Engineer: The site offers an oily groove between helices, bordered by charged side chains, so a binder has to bury hydrophobic surface without leaving polar groups stranded. The target is a sigma-70 family RNA polymerase sigma factor from Sanguibacteroides, or possibly one domain of it.

Target sequence: MLCKIEQEIENLPPQSRNVVKCIYLKGMRYKETAEELNISVATVKTLLVNSLKRMRENTSEIDLEVLLLFIQKSLDRCDRF

Starting minibinder, 69 residues: PKEKSLIAIIIYLVILQLIKKGASKKTVRKAVNPAKLIIRKLLNEEQAEAAEESLEDVVEEELEEAESQ

Modelled complex:
């Protein structure tokens, strides 16, 4: 199920893909991401917004709701914190 | 950790879907608060801060675009 989101990330244009990976997978801030990719902070924000919009359009509404429910069910099992 | 980050992205996409469907600002804000809590549960502090910052920026821009139309 998570493979679908991973595939959508890999299908992004290279700069968009790198921004998403830096911010969400590596936990980098906007400034650090901009420096890493040698682009402006404004460009990082633009690429991030457009990437999420593209991924939303490429993922069906039904698939997102199913994935969210699956994730919530998995989180409910893990209540050690 | 990669799976947890992918889950955070899914949460963002669900919130963006609400905005696209015309959910009110109040409804979207109600969804953002639980999303932040889930993200803090999934990610370490550095990753959670980055994810929460981007979530608020993306949500705010989308709400402004929706209202401008």
């Amino acid at each position: 199920m998570l493979c679908k989101i991973e595939q959508e990330i890999e299908n992004l244009p290279p700069q968009s893909r790198n921004v998403v990976k830096c911010i969400y997978l590596k936990g980098m801030r906007y400034k650090e991401t901009a420096e890493e990719l040698n682009i402006s902070v404004a460009t990082v924000k633009t690429l991030l917004v457009n990437s999420l919009k593209r991924m939303r359009e490429n993922t069906s509404e039904i698939d997102l709701e199913v994935l969210l429910l699956f994730i919530q069910k998995s989180l409910d099992r893990c209540d050690r914190f | 950790p990669k799976e947890k980050s992918l889950i955070a992205i899914i949460i963002y996409l669900v919130i963006l879907q609400l905005i696209k469907k015309g959910a009110s600002k109040k409804t979207v804000r109600k969804a953002v608060n639980p999303a932040k809590l889930i993200i803090r549960k999934l990610l370490n502090e550095e990753q959670a801060e980055a994810a929460e910052e981007s979530l608020e920026d993306v949500v705010e821009e989308e709400l402004e675009e929706a209202e401008s139309q």

How do they fit together?

Analyst: All the structures and binding changes here are computed, and none is confirmed by measurement. The binder's first helix lies along the groove, touching the target's I5, Y24, L52 and L64. Its second helix reaches the target's L75, and its third makes a more polar seam with the target's R29, Y30 and K53. Each variant is compared with the parent sequence, the best design up to that point.

Engineer: What is the expected effect of the binder substitutions I10L/E52V?

Analyst: They are expected to have essentially no effect. In helix 1, L10 keeps isoleucine's contacts with the target's I5 and L67 but loses I71. Position 52 in helix 3 makes no lasting contact either way, and the binder's S54 loses its hydrogen bond to the target's Y24. The parent sequence stays.

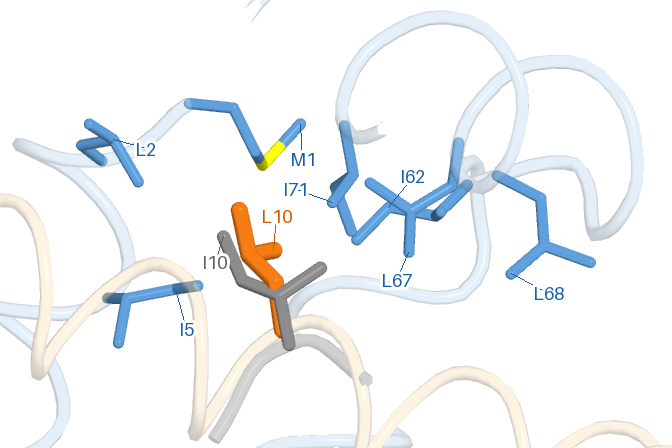
I10L among the target's I5, L67 and I71, with the old side chain in gray, the new one in orange and target residues in blue. Here and below, any dashes link polar atoms that lie close in one sampled model; the discussion ignores those that don't recur across predictions.

Engineer: Should I expect L6Y to leave binding intact, or change it?

Analyst: The prediction leaves it intact. Leucine, early in helix 1, touches the target's L2 and E6, and the larger tyrosine also reaches I5, I9 and L25. Meanwhile the binder's L16 loses a backbone hydrogen bond to the target's R56. The wider contact brings no net gain, so leucine stays.

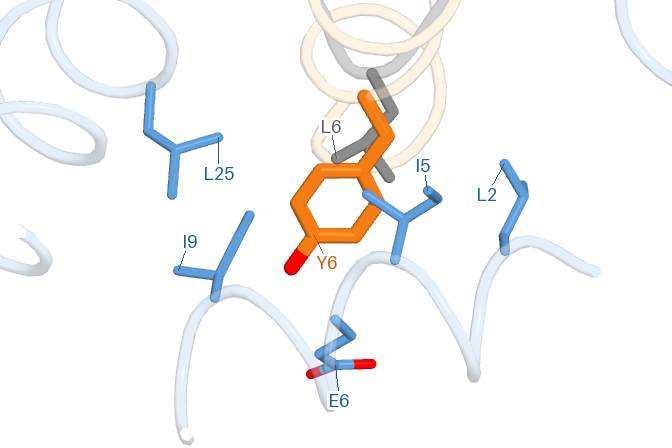
L6Y beside the target's L2, I5, E6, I9 and L25.

Engineer: Is I7V/V14F/E46P/A51R an upgrade or a downgrade?

Analyst: Neither; it is a predicted sideways move, and is set aside. In helix 3, A51 only grazes the target's Y24, whereas arginine lies against I23 and Y24 and hydrogen-bonds to their backbones. But the shorter V7 lets go of the target's I71, and the binder's Q47 loses its hydrogen bond to the target's L25 backbone. F14 meets the target's L68 as valine does, and P46 has no lasting contact. Gains and losses may cancel.

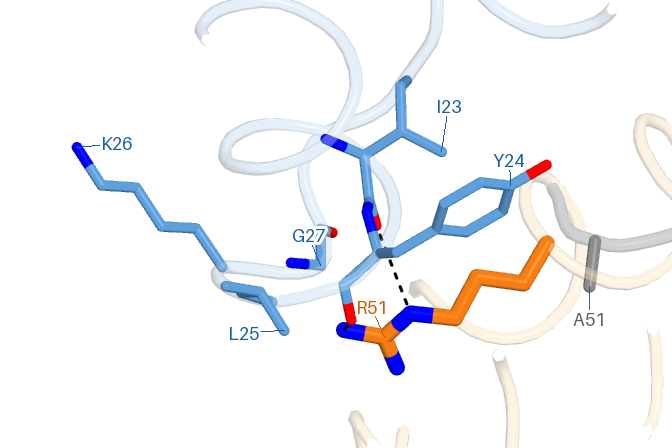
A51R next to the target's I23 and Y24.

Engineer: What should E3F/Q47E/A51M/E62F do?

Analyst: They are expected to make little difference, so the parent sequence stands. F62 trades a salt bridge with the target's K53 for packing against V49, K53 and R56, and M51 settles on the target's Y24. However, F3 only brushes the target's L2, and E47 loses the hydrogen bond to the target's L25 backbone, as suits a carboxylate that cannot donate one.

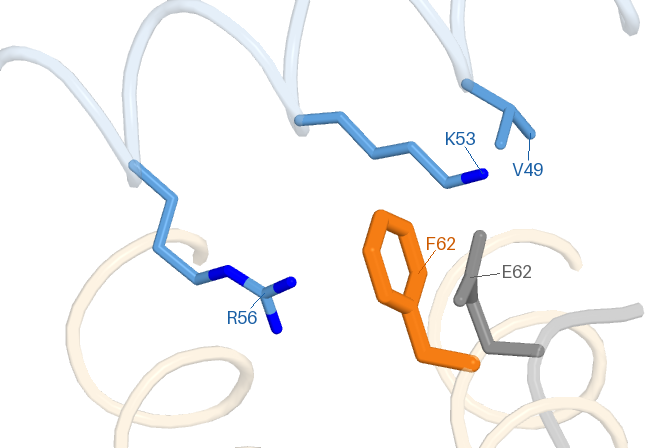
E62F with the target's V49, K53 and R56.

Engineer: Does K2A/E46P/E61D change binding?

Analyst: It is modelled as leaving binding intact, and is not kept. A2 gives up lysine's salt bridge to the target's E6, while D61 in helix 3 gains one to the target's K45. One ion pair may compensate for the other. Position 46 skims the target's G27 as before.

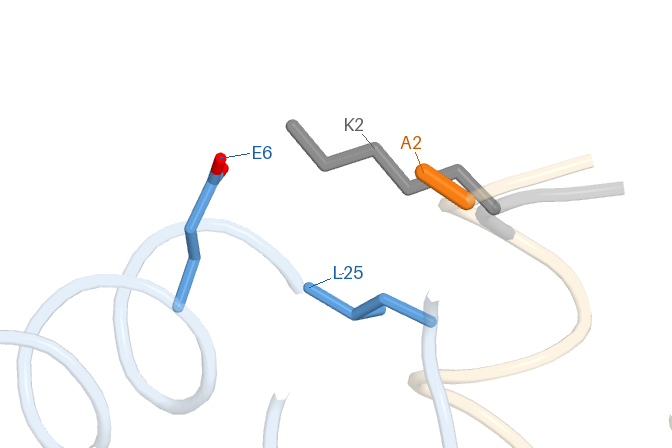
K2A near the target's E6 and L25.

Engineer: Would P34K/E45K/E46K be an upgrade or a downgrade?

Analyst: A predicted upgrade, and it becomes the parent sequence. The contacts do not explain it: K34 in helix 2 just brushes the target's Q72, K45 has no lasting partner, K46 grazes the target's K26 and G27, and the binder's E62 loses its salt bridge to the target's K53. Removing a proline could steady the helix, and the added positive charge could matter, but no substitution is tested alone.

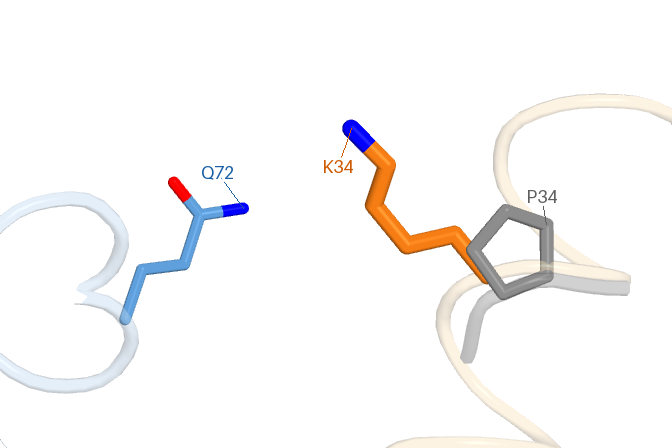
P34K and the target's Q72.

Engineer: What effect do you expect from L13I?

Analyst: Practically none is expected, so it is not adopted here. This residue sits midway along helix 1. Isoleucine, which branches closer to the backbone, keeps the target's M55, R56 and L64 but loses L52. The binder's I9 picks up the target's M55, and the binder's E62 regains its salt bridge.

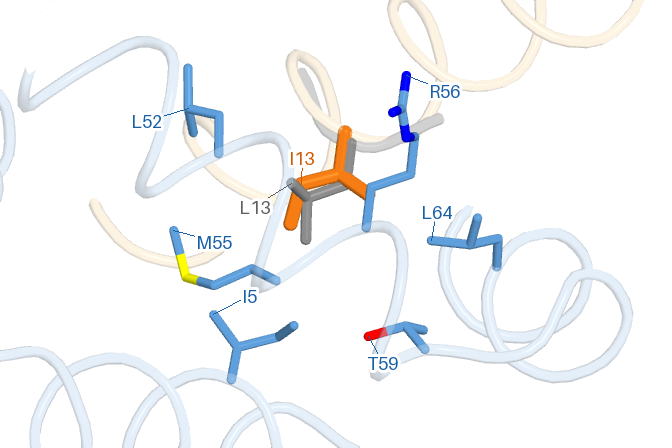
L13I among the target's L52, M55, R56 and L64.

Engineer: Will K41D/K46S leave binding intact?

Analyst: Yes, by the prediction, and the parent sequence is retained. Position 41 in helix 2 has no lasting target contact with either charge, and S46 grazes the target's G27 much as lysine does. The design seems not to depend strongly on the positive charge at 46.

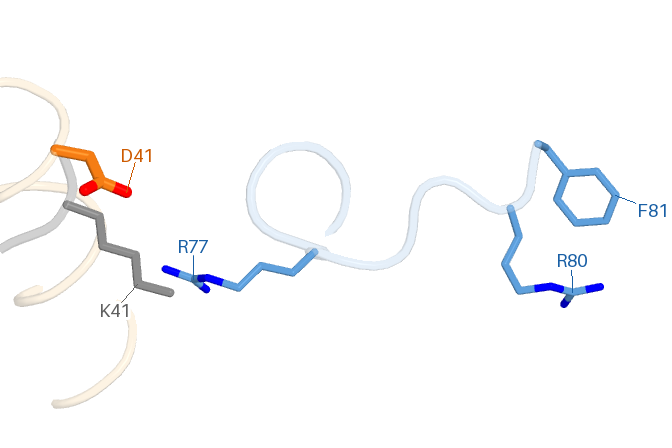
K41D with the target's R77, R80 and F81.

Engineer: How does Y12I rate, upgrade or downgrade?

Analyst: A large predicted upgrade, and it is carried forward. Tyrosine in helix 1 contacts the target's Y24 and L52, while isoleucine keeps only Y24. Around it, the binder's A51 and S54 now rest on the target's Y24, and the binder's I9 reaches the target's I5, although the binder's V58 loses the target's L48. My inference is that the bulky ring props the surfaces apart, and a compact side chain lets helices 1 and 3 close around the target's tyrosine.

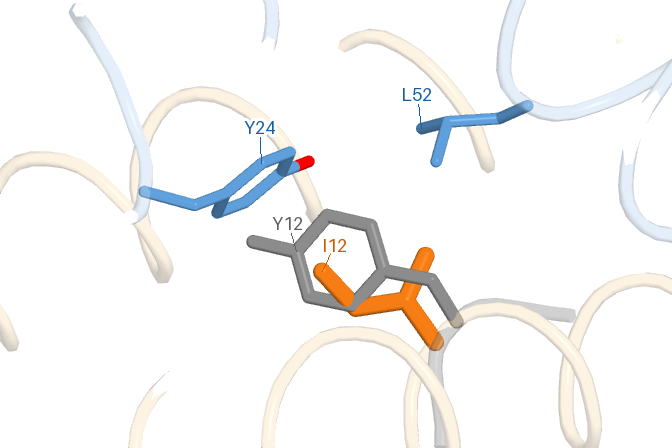
Y12I beside the target's Y24 and L52.

Engineer: What is expected of I10L alone on this parent sequence?

Analyst: No appreciable effect on predicted binding. Both isomers touch the target's I5 and L67, so moving the branch changes little here, and isoleucine remains.

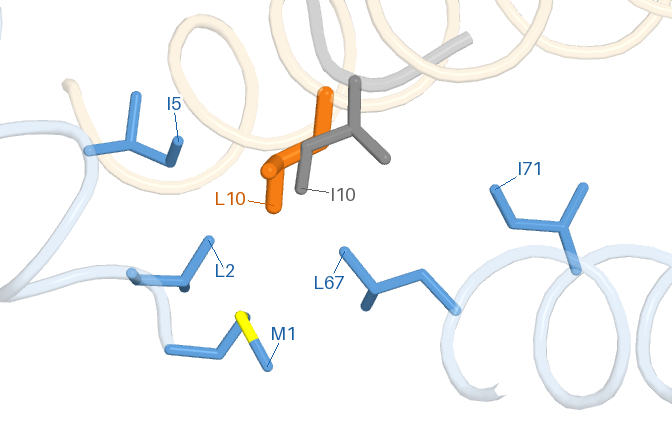
I10L near the target's I5 and L67.

Engineer: Should P1S/L13I/L18K/E52V leave binding intact or change it?

Analyst: Change it, for the better, in the prediction, so all four enter the parent sequence. L18 in helix 1 has no lasting contact, but lysine lies against the target's L64, presumably using its hydrocarbon stem while its charge stays in water. I13 keeps the target's M55 and R56 and releases L52 and L64. The binder's I12 takes up the target's L52, and the binder's V14 moves from the target's L68 toward I62. S1 and V52 make no lasting contact. Helix 1 appears to reseat, but no single substitution can take the credit.

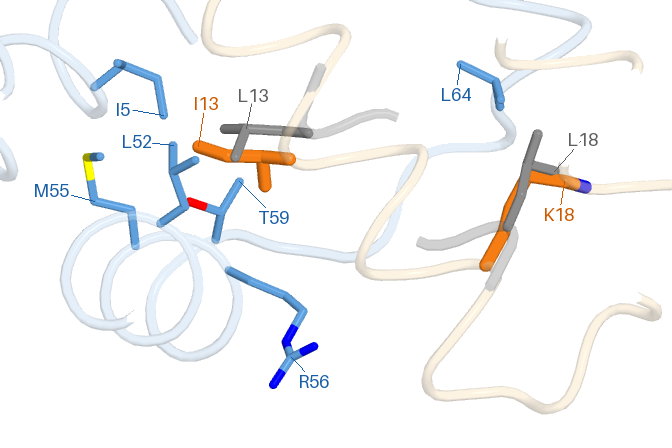
L13I and L18K with the target's L52, M55, R56 and L64.

Engineer: Is V14A/Q17P/K46F/V58L an upgrade or a downgrade?

Analyst: A predicted downgrade, so it is dropped. The binder's Q17 hydrogen-bonds to the backbone of the target's loop at T59, S60 and I62. Proline loses those bonds and tends to distort a helix. A14 loses the target's I62 and L67 while gaining L68, L58 loses the target's V49, and F46 only skims the target's G27. Proline is a plausible cause, though the others may contribute.

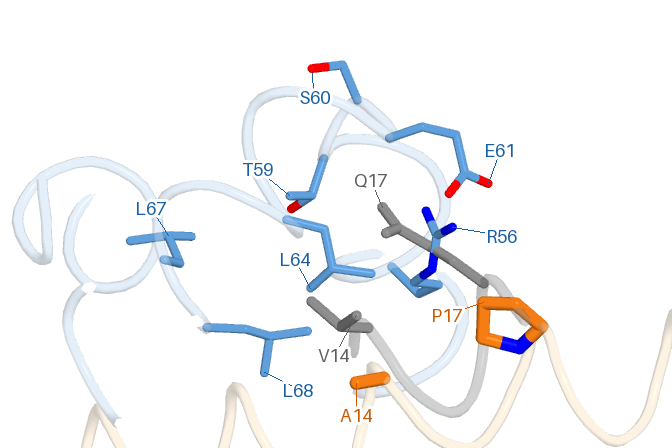
Q17P and V14A with the target's R56, T59, S60, L64 and L68.

Engineer: What is the expected effect of K2E/S5A?

Analyst: Binding is expected to stay about level, and the parent sequence stays too. E2 replaces the salt bridge to the target's E6 with a nearby like charge, but touches the target's L25. A5 exchanges a hydrogen bond to the target's Y24 backbone for packing on Y24 and L25, and the binder's Q47 now bonds to that backbone. This end of helix 1 seems forgiving.

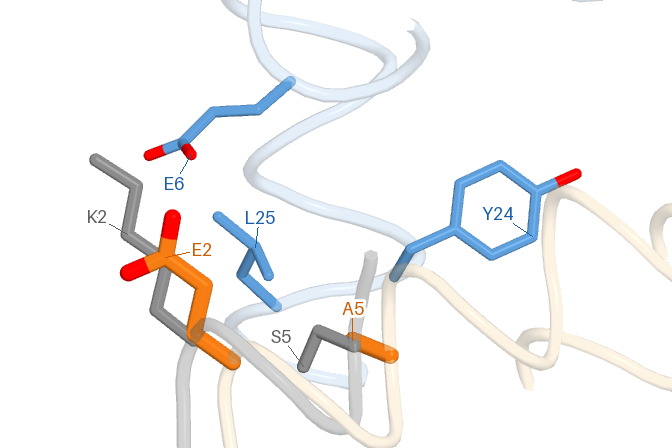
K2E and S5A beside the target's E6, Y24 and L25.

Engineer: Does I38V preserve binding or alter it?

Analyst: It is predicted to preserve it, without earning a place. Isoleucine in helix 2 rests on the target's L68 and I71, while valine, one carbon smaller, only brushes I71. The binder's I10 gains the target's L67. Close packing at 38 looks dispensable.

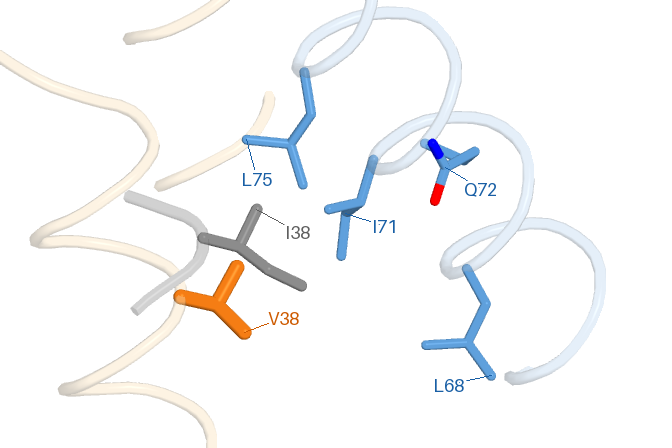
I38V near the target's L68 and I71.

Engineer: And I10L/V28I, upgrade or downgrade?

Analyst: A computed upgrade, and both join the parent sequence. Here I10 touches the target's M1 and I5, and leucine extends that to I62 and L67. The binder's I7 gains the target's L2, though the binder's I12 loses the target's L52. Position 28 in helix 2 has no lasting target contact, but might affect the binder's own core. Since I10L is neutral on an earlier parent sequence, the gain could reflect its changed surroundings, V28I, or both.

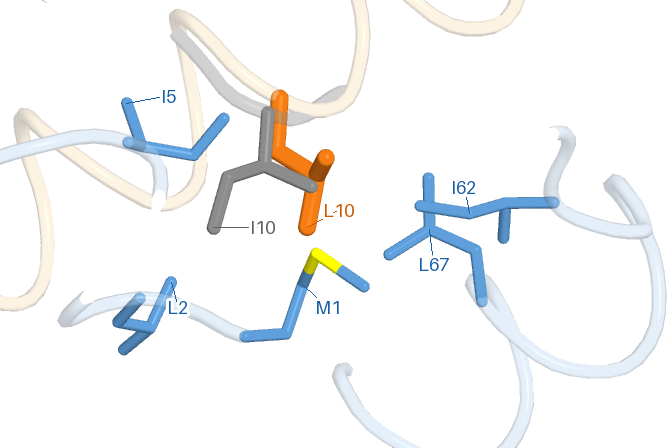
I10L among the target's M1, I5, I62 and L67.

Engineer: What do you expect from I7N/Q17M/E53R?

Analyst: They are expected to diminish binding, and are not kept. M17 touches the target's E61 and L64 but cannot replace glutamine's hydrogen bonds to the loop. In helix 3, E53 forms a salt bridge with the target's R29 and a hydrogen bond to the Y30 backbone; arginine loses both and puts like charges together. N7 sets a polar amide against the target's oily L2 and I71. Any of these could hurt.

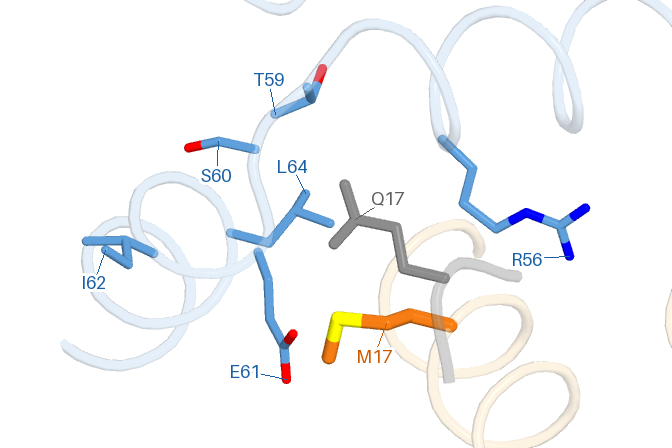
Q17M by the target's R56, T59, S60, E61, I62 and L64.

Engineer: Should L6F/K18F/E62T/E65G leave binding intact, or change it?

Analyst: Change it, for the worse, according to the prediction, so the parent sequence holds. The binder's E62 forms salt bridges with the target's K53 and R56, and the binder's E65 with K53. Threonine and glycine remove them all, and glycine may loosen helix 3. F6 leaves the target's L2 but reaches I5, I9 and L25, while F18 shifts from the target's L64 to L68. The lost charges are plausible causes, though untested separately.

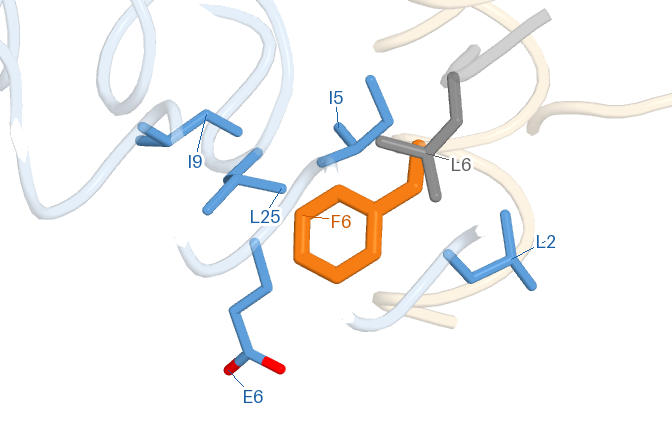
L6F with the target's L2, I5, E6, I9 and L25.

Engineer: Which design is best overall?

Analyst: The one carrying P1S/I10L/Y12I/L13I/L18K/V28I/P34K/E45K/E46K/E52V. Its predicted binding is far better than the starting design's, and its modelled interface is confident.

Final sequence: SKEKSLIAILIIIVILQKIKKGASKKTIRKAVNKAKLIIRKLLNKKQAEAAVESLEDVVEEELEEAESQ

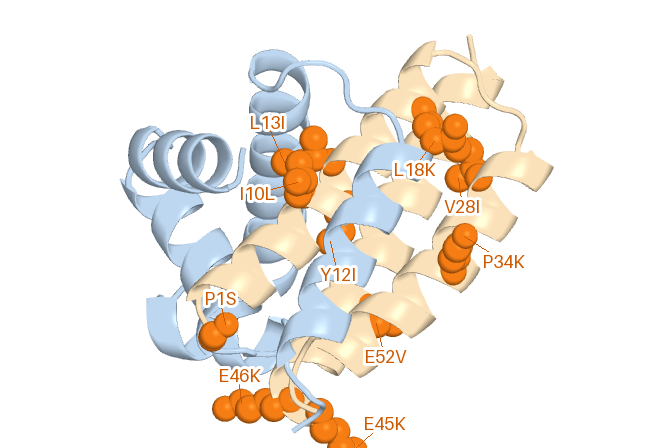
The final complex, with the target in pale blue, the binder in pale orange and side chains that differ from the start as orange spheres.

Engineer: What does this target want from a binder?

Analyst: The predictions favor an aliphatic face on helix 1, with the binder's L6, I7, I9, L10, I13, V14 and L16 filling the groove. The clearest preference is at binder position 12, where compact isoleucine suits the target's Y24 much better than tyrosine does, with the binder's A51 and S54 packed alongside.

At the borders, they favor glutamine at binder position 17 to bond with the target's loop backbone, and glutamates at binder positions 53, 62 and 65 facing the target's R29, K53 and R56. That evidence comes from grouped substitutions, and losing E62 is tolerated in one variant that keeps the binder's E65.

They argue against proline within helix 1, a positive charge facing the target's R29, and removing both acids near the target's K53. Added aromatic bulk at binder positions 6, 14 and 62 comes with no predicted gain, so a close fit appears to matter more than side-chain size.